The target is a MADF domain-containing protein, or possibly one domain of it: MSSKLFDTIEFLKSYEEHPCLWNKTIPDFHNRLKRDAAEEQLLPISGLANIKELHAKIRSIRGTYNQEVAKINKSMRTGSGTSDIYKPKLQWFSYADSFLRKNVDLNMQTESNLVS

The starting binder is a nanobody, numbered sequentially along its chain: EVQLVESGGGLVQPGGSLRLSCAASGFTISTYNMAWFRQAPGKEREFVAESDVDGTLTYGASVVGRFTMSRDDSKNTVYLQMNSLRAEDTAVYYCAAYKDPYSDDYEEYWGQGTLVTVSS

Folding the sequences together gives this model.
Amino acid sequence: MSSKLFDTIEFLKSYEEHPCLWNKTIPDFHNRLKRDAAEEQLLPISGLANIKELHAKIRSIRGTYNQEVAKINKSMRTGSGTSDIYKPKLQWFSYADSFLRKNVDLNMQTESNLVS
Amino acid sequence: EVQLVESGGGLVQPGGSLRLSCAASGFTISTYNMAWFRQAPGKEREFVAESDVDGTLTYGASVVGRFTMSRDDSKNTVYLQMNSLRAEDTAVYYCAAYKDPYSDDYEEYWGQGTLVTVSS
């Protein structure tokens, strides 16, 4: 079986649908039953062999993303102009950034938890 | 301030060995899962090894049998002994510390990495 590069963008699209796995601001993030159920749904989509490999993959993606954000932030403190701002080269960075960094923005805007 | 600082990287020939260290400051590693990841040029970051809080060790398939992780809580440090190195082990190696997301004090920390180059 030849296969297969892991398709990070396709994985992220599915991962995004399970906020309990990535949104630290919601109670379900800490809920073992909700997280286990989400991972069971995500695992077959990922093509990975087991939950342990899925955990490792999620951590790998999150760690890479977070360090790219840290490089951006560091370049903003030390750079003197916009051409000095670090630009991530990862093909999937902008997609991850659309929902992982907005995790902070969702905290600030909190639609359902504060309005009700 | 929390820091993880990796060290011990360098240039080594195929078949050689290196020992990486990751020293933690600003927190104690005894209640954290500790892990090593690596990222080769142009590739995605890859899991290498984990030592959970119980001391249970897990290895990535590409390194099992060749790499050994250990932790020394008294020195607040984890190690990665890399033997039988191959060109494909060339990467920046990152140390990570994290707790179970089910815990109220969930935290996740990463080091800046140490470069290992395996070249003939």

The site is largely helical and rich in basic residues. The nanobody's framework lies against target Ala56, Arg59, Ser60, Gly63, Thr64, Gln67 and Trp92, and its CDR2 loop meets target Lys52. Its CDR3 loop reaches target Arg59 and a patch comprising Lys24, Phe29, His30, Arg32, Arg35 and Asp36. All structures and outcomes here are predicted rather than measured.

The first mutant changes glutamate 50 to aspartate and valine 53 to isoleucine in CDR2, and tyrosine 98 to glutamate and tyrosine 102 to threonine in CDR3. Neither CDR2 residue has a lasting contact, while Tyr98 lies against target Arg59, and Tyr102 against Arg32 and Arg35, hydrogen-bonding to Asp36. The result is a large predicted gain, and this mutant becomes the baseline. Asp50 forms a salt bridge with target Arg59, Glu98 with Arg59 and Arg62, and the unchanged Glu108 with Arg62. Thr102 rests on target His30 and hydrogen-bonds to Arg32, while Ile53 stays uninvolved. Charge complementarity probably contributes, though no mutation is isolated.

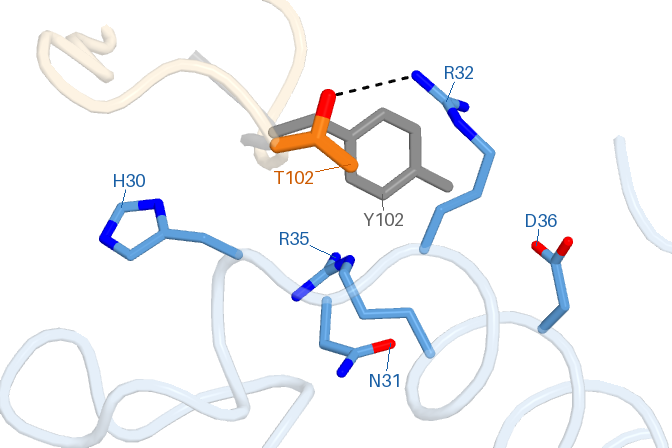
Tyrosine 102 to threonine near target His30, Arg32, Arg35 and Asp36, with the old side chain gray, the new one orange and target residues blue. The close-ups each come from a single predicted structure, whose polar contacts are dashed; the text goes by what most predictions agree on, which may be fewer bonds.

Two CDR3 mutations follow, alanine 96 to proline and threonine 102 to asparagine. Ala96 only grazes target Arg59, whereas Thr102 engages His30 and Arg32. The pair is predicted to weaken binding. Pro96 adds no contact, Asn102 retains only packing against target Arg32, and binder Asp50 loses its salt bridge. Either poorer fit at 102 or a backbone constrained by proline could be responsible.

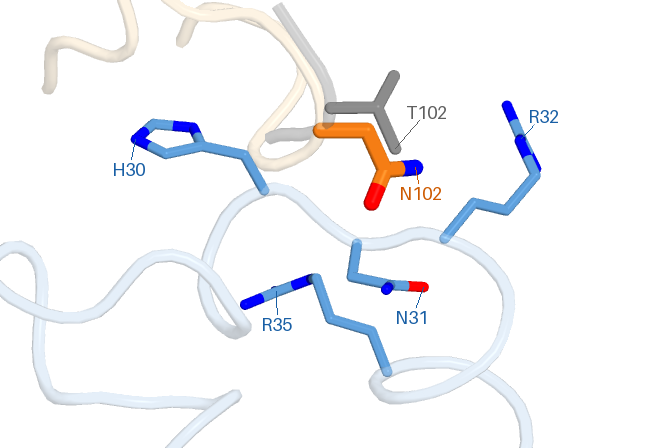
Threonine 102 to asparagine beside target His30, Arg32 and Arg35.

Another mutant combines threonine 31 to isoleucine in CDR1, aspartate 50 to glutamate, threonine 58 to serine in CDR2, and threonine 102 to tyrosine. Thr31 has no regular partner, Asp50 pairs with target Arg59, Thr58 hydrogen-bonds to Lys52, and Thr102 to Arg32. A large loss is predicted. Ile31 is idle and Glu50 keeps the salt bridge, but Ser58 and Tyr102 pack without hydrogen bonds, whose loss may explain part of the decline.

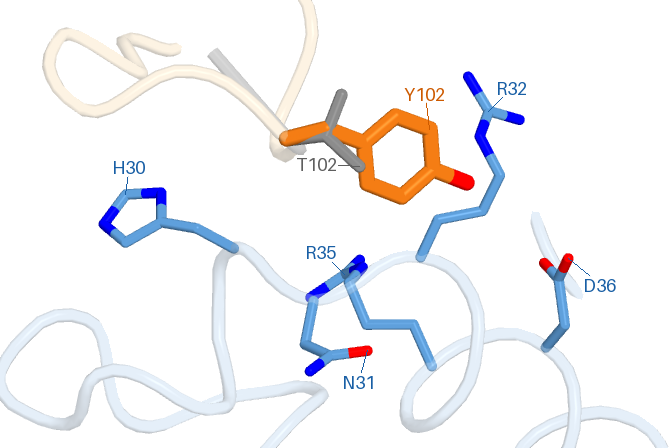
Threonine 102 to tyrosine near target His30, Arg32, Arg35 and Asp36.

Aspartate 50 to glutamate and threonine 102 to tyrosine are next joined by glutamate 98 to tyrosine and aspartate 104 to glutamate. The outgoing residues bridge target Arg59 (Asp50 and Glu98) and Arg62 (Glu98), hydrogen-bond to Arg32 (Thr102) and brush His30 (Asp104). This is predicted to destabilize the complex greatly. Glu50 turns to target Lys52, Tyr98 merely leans on Arg59, and binder Glu108 releases Arg62. Tyr102 again packs without its predecessor's hydrogen bond, and Glu104 remains marginal. The target's Arg59 and Arg62 thus lose their acidic partners, a likely cost.

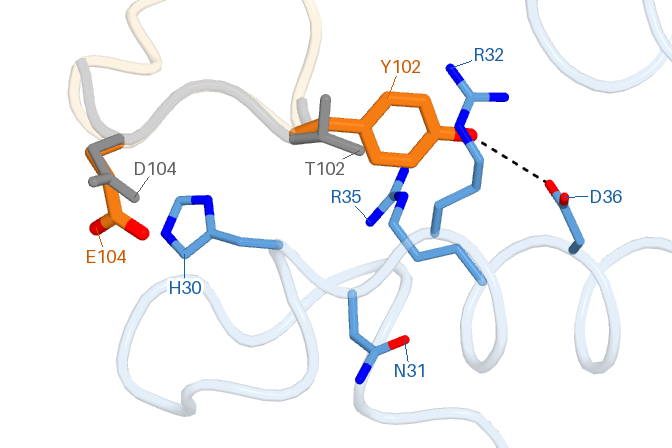
Threonine 102 to tyrosine and aspartate 104 to glutamate, with target His30, Arg32, Arg35 and Asp36.

Aspartate 50 to proline replaces a partner of target Arg59, and the accompanying serine 103 to glycine alters a residue with a backbone hydrogen bond to His30. Predicted binding weakens sharply. Gly103 preserves that bond, but Pro50 has no stable contact and binder Thr58 stops packing against target Lys52. Suspicion falls on position 50, where proline removes a charge and may distort the strand, although glycine could also loosen CDR3.

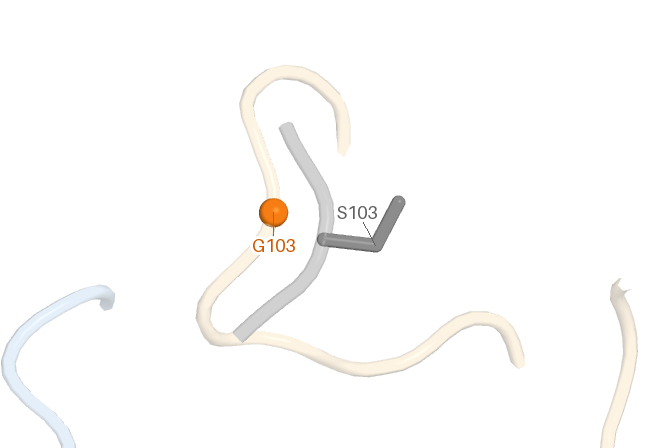
Serine 103 to glycine, with no target residue close enough to be drawn.

Glutamate 98 to aspartate and threonine 102 to leucine alter the CDR3 contacts with target Arg59 and Arg62, and with His30 and Arg32, respectively. The outcome is a predicted loss. The nanobody adopts a different pose, in which Asp98 has no consistent partner and Leu102 lies against target His30 and Arg35, with a backbone hydrogen bond to the latter. Aspartate may be too short at 98, though the altered pose clouds that inference.

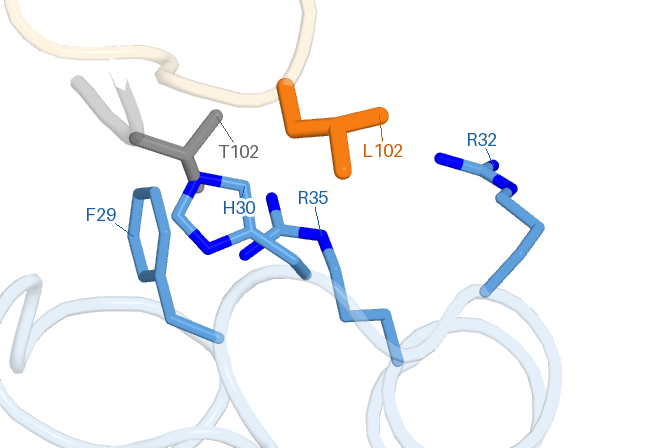
Threonine 102 to leucine near target Phe29, His30, Arg32 and Arg35, with the old binder laid onto the new pose.

The same positions then take amides, glutamate 98 to glutamine and threonine 102 to glutamine, replacing the partners of target Arg59, Arg62, His30 and Arg32. The complex is predicted to be much less stable. The pose shifts, leaving Gln98 against target Arg59 and Gln102 against Arg32, and binder Glu108 loses its salt bridge. Glutamine has glutamate's length without its charge, which suggests that position 98 needs both, although the change at 102 may share the blame.

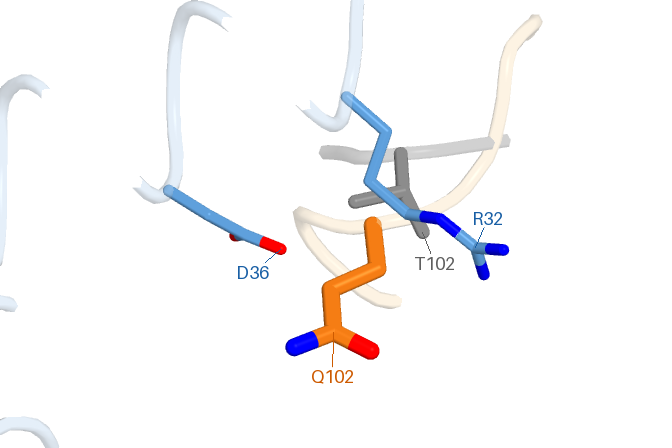
Threonine 102 to glutamine near target Arg32 and Asp36, with the old binder laid onto the shifted pose.

The next mutant carries aspartate 50 to phenylalanine, aspartate 100 to glutamate, aspartate 104 to arginine and tyrosine 106 to histidine. In the baseline, Asp50 bridges target Arg59, Asp100 bridges Arg32, Asp104 skims His30, and Tyr106 rests on Lys24 and Phe29 while hydrogen-bonding to Arg62. The predicted loss is large. Phe50 only packs against target Arg59, Glu100 disengages, Arg104 stays peripheral and His106 keeps just Phe29. Fewer salt bridges and a more positive binder plausibly suit this basic surface poorly.

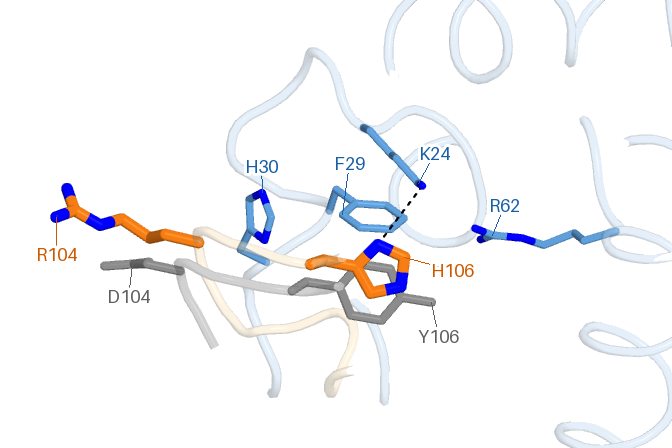
Tyrosine 106 to histidine and aspartate 104 to arginine, with target Lys24, Phe29, His30 and Arg62.

Aspartate 50 to tyrosine and glutamate 108 to tyrosine put aromatic rings in place of the acids paired with target Arg59 and Arg62. Together they are predicted to weaken binding severely. No reliable pose emerges, so new contacts cannot be assigned; lost charge and added bulk are both possible causes.

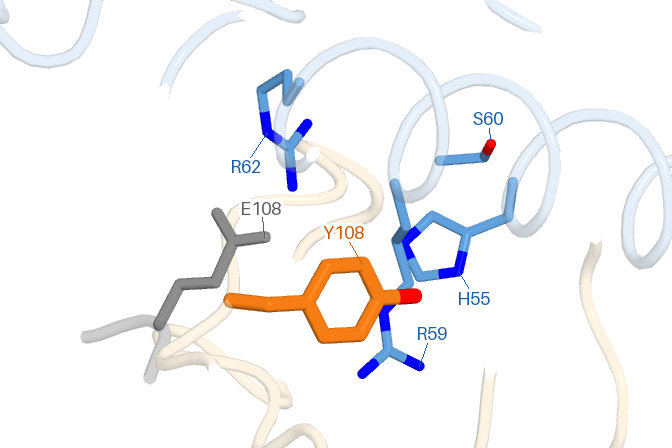
Glutamate 108 to tyrosine near target His55, Arg59, Ser60 and Arg62, with the mutant laid onto the earlier design's pose.

Alanine 96 to tyrosine, made alone, enlarges a residue at the base of CDR3 that scarcely reaches target Arg59. It is predicted to stabilize the complex and enters the baseline. Tyr96 packs against target Arg59 and hydrogen-bonds to Arg62, apparently filling space that alanine leaves empty. The framework contacts rearrange, with binder Gln39 replacing Arg45 as a hydrogen-bond partner of target Gln67. Binder Asp50 loses its salt bridge, so that contact is evidently not indispensable.

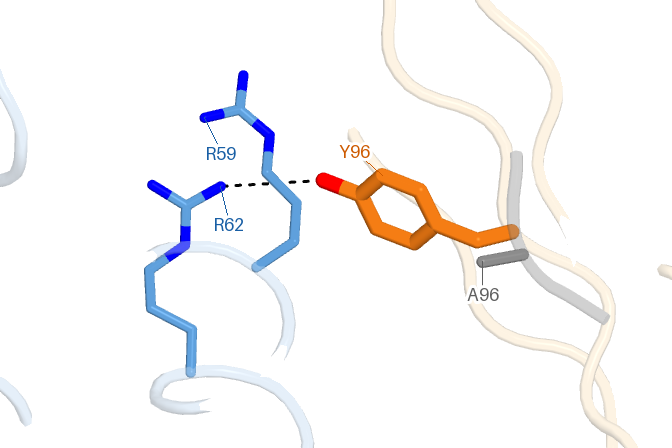
Alanine 96 to tyrosine beside target Arg59 and Arg62.

On this baseline, glutamate 98 to tyrosine and glutamate 108 to tyrosine replace acids that both bridge target Arg62, with Glu98 also bridging Arg59. A large predicted loss follows. The nanobody binds in another pose, with Tyr98 against target Phe29 and His30 and Tyr108 without a lasting contact. These acids probably help hold CDR3 in position over the arginines.

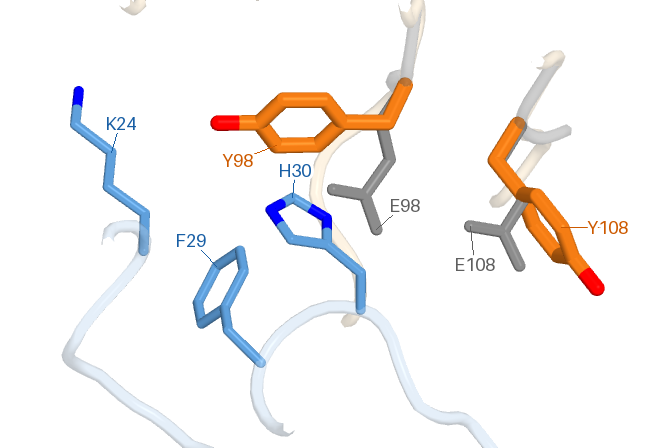
Glutamate 98 to tyrosine and glutamate 108 to tyrosine, with target Lys24, Phe29 and His30 and the old binder laid onto the new pose.

Threonine 31 to isoleucine, threonine 58 to serine and threonine 102 to tyrosine are then combined with tyrosine 96 to alanine. Here Thr31 is unengaged, Thr58 brushes target Lys52, Thr102 rests on His30 and Arg32, and Tyr96 holds Arg59 and Arg62. The mutant is predicted to destabilize the complex markedly. Contacts at 31 and 58 are unchanged, but Ala96 gives up the ring's interactions and Tyr102 exchanges target His30 for Arg35. Reversing the gain at 96 likely accounts for some of the loss.

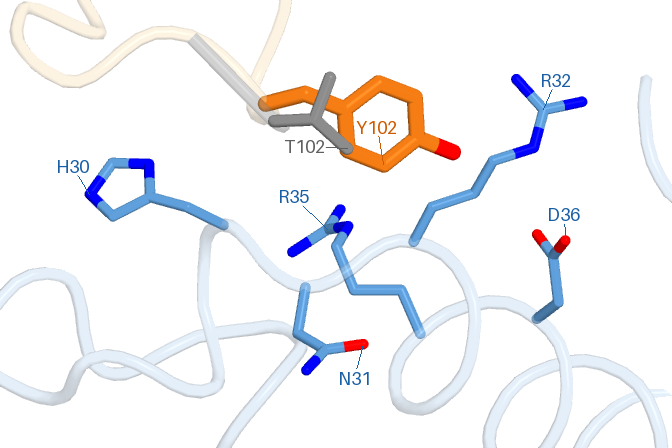
Threonine 102 to tyrosine among target His30, Arg32, Arg35 and Asp36.

Tyrosine 96 to alanine and threonine 102 to tyrosine also appear with glutamate 98 to tyrosine and aspartate 104 to proline. Tyr96 and Glu98 both engage target Arg59 and Arg62, Thr102 meets His30 and Arg32, and Asp104 grazes His30. Predicted binding is again much weaker. Ala96 detaches, Tyr98 only packs against target Arg59, and Pro104 remains marginal. Tyr102 recovers its hydrogen bond to target Asp36, which seems unable to offset the interactions lost at the arginines.

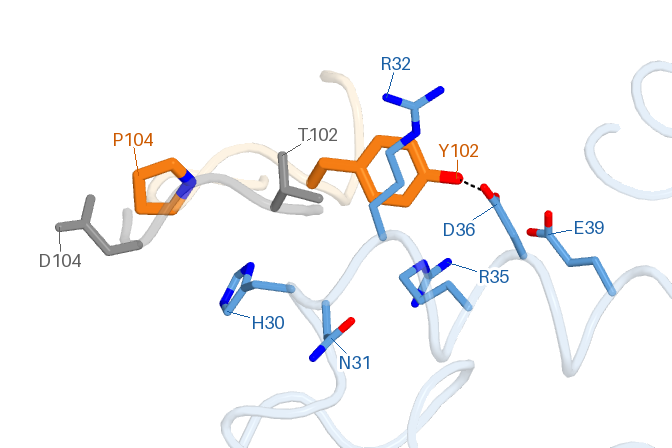
Threonine 102 to tyrosine and aspartate 104 to proline, with target His30, Arg32, Arg35, Asp36 and Glu39.

Asparagine 33 to aspartate changes a CDR1 residue with no persistent contact, while threonine 58 to tyrosine changes one that just reaches target Lys52. The pair is predicted to strengthen binding, and both mutations join the baseline. Asp33 forms a salt bridge with target Arg59, binder Asp50 regains its own, and Tyr58 packs against target Lys52. Added negative charge and a broader surface against the lysine could each contribute.

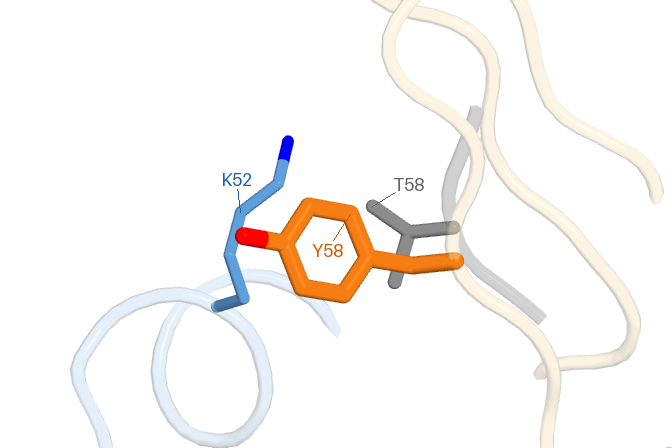
Threonine 58 to tyrosine beside target Lys52.

Serine 103 to arginine, on its own, revisits the residue with a backbone hydrogen bond to target His30. Predicted binding is essentially unchanged, and the baseline keeps serine. Arg103 retains the bond, as glycine does, suggesting that the side chain contributes little to this contact.

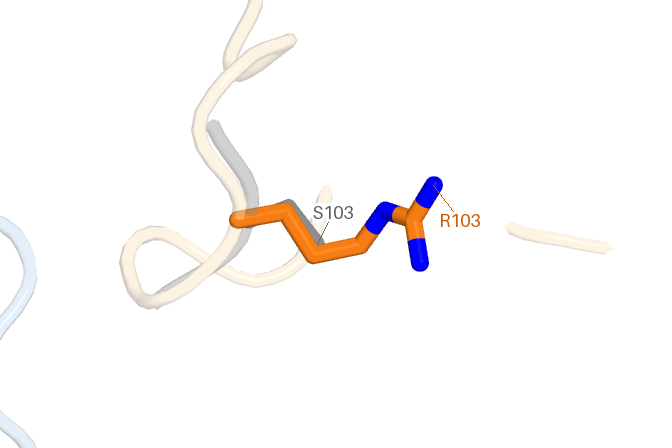
Serine 103 to arginine, with no target residue near enough to be drawn.

A further mutant changes aspartate 33 to leucine, aspartate 50 to threonine, proline 101 to serine and tyrosine 106 to aspartate. Both aspartates bridge target Arg59, and Asp50 also Lys52. Pro101 meets target Phe29, His30 and Arg35, and Tyr106 lies against Lys24 and Phe29. The prediction is a large loss. The pose shifts, Leu33 only skims target Arg59, the other new residues make no lasting contact, and binder Tyr96 and Glu98 release Arg62. Charge pairing and ring packing vanish together, and either could drive the decline.

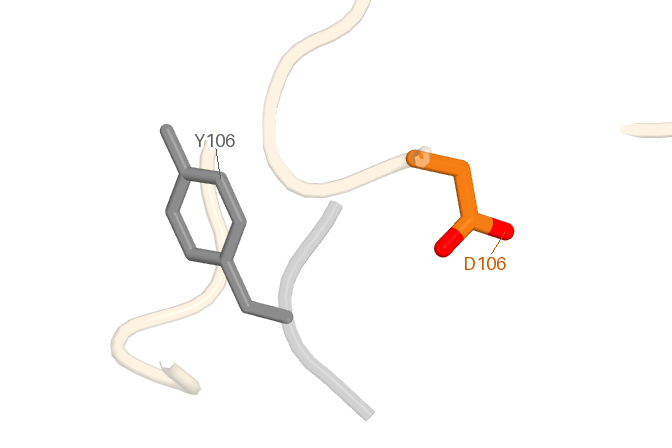
Tyrosine 106 to aspartate, with the old binder laid onto the shifted pose and no target residue close enough to be drawn.

The best design overall carries Asp33, Asp50, Ile53, Tyr58, Tyr96, Glu98 and Thr102 in place of the starting residues. It has a confidently modelled interface and a large predicted gain over the start: EVQLVESGGGLVQPGGSLRLSCAASGFTISTYDMAWFRQAPGKEREFVADSDIDGTLYYGASVVGRFTMSRDDSKNTVYLQMNSLRAEDTAVYYCYAEKDPTSDDYEEYWGQGTLVTVSS

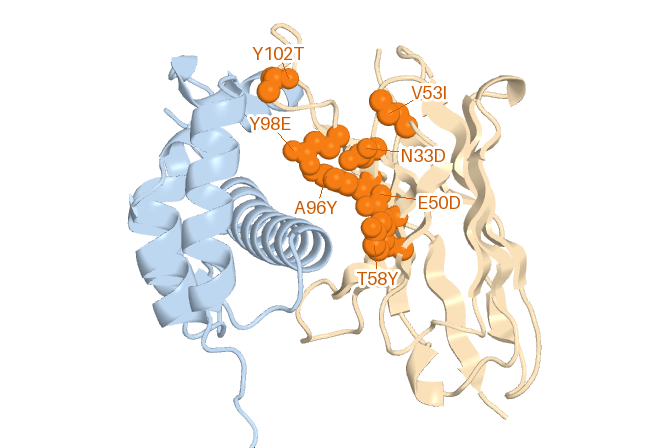
The whole final complex, with the target pale blue, the binder pale orange and side chains that differ from the start as orange spheres.

The predictions favor a binder that surrounds target Arg59 and Arg62 with acids of suitable reach: aspartate at 33 and 50, and glutamate at 98 and 108. Tyrosine at 96, the one gain traced to a single mutation, adds packing and a hydrogen bond to the same arginines, and tyrosine at 58 covers target Lys52. At the neighboring patch, the favored CDR3 offers Asp100 and a small, hydrogen-bonding Thr102 to target Arg32, and the rings of Pro101 and Tyr106 to Phe29. Framework residues Phe37, Glu44, Arg45, Phe47 and Trp110 complete the interface, though they are never varied, and position 103 tolerates arginine. The predictions disfavor neutralizing the interface acids, changing their length, returning to alanine at 96 or enlarging residue 102, with the caution that each of these is tested only alongside other mutations.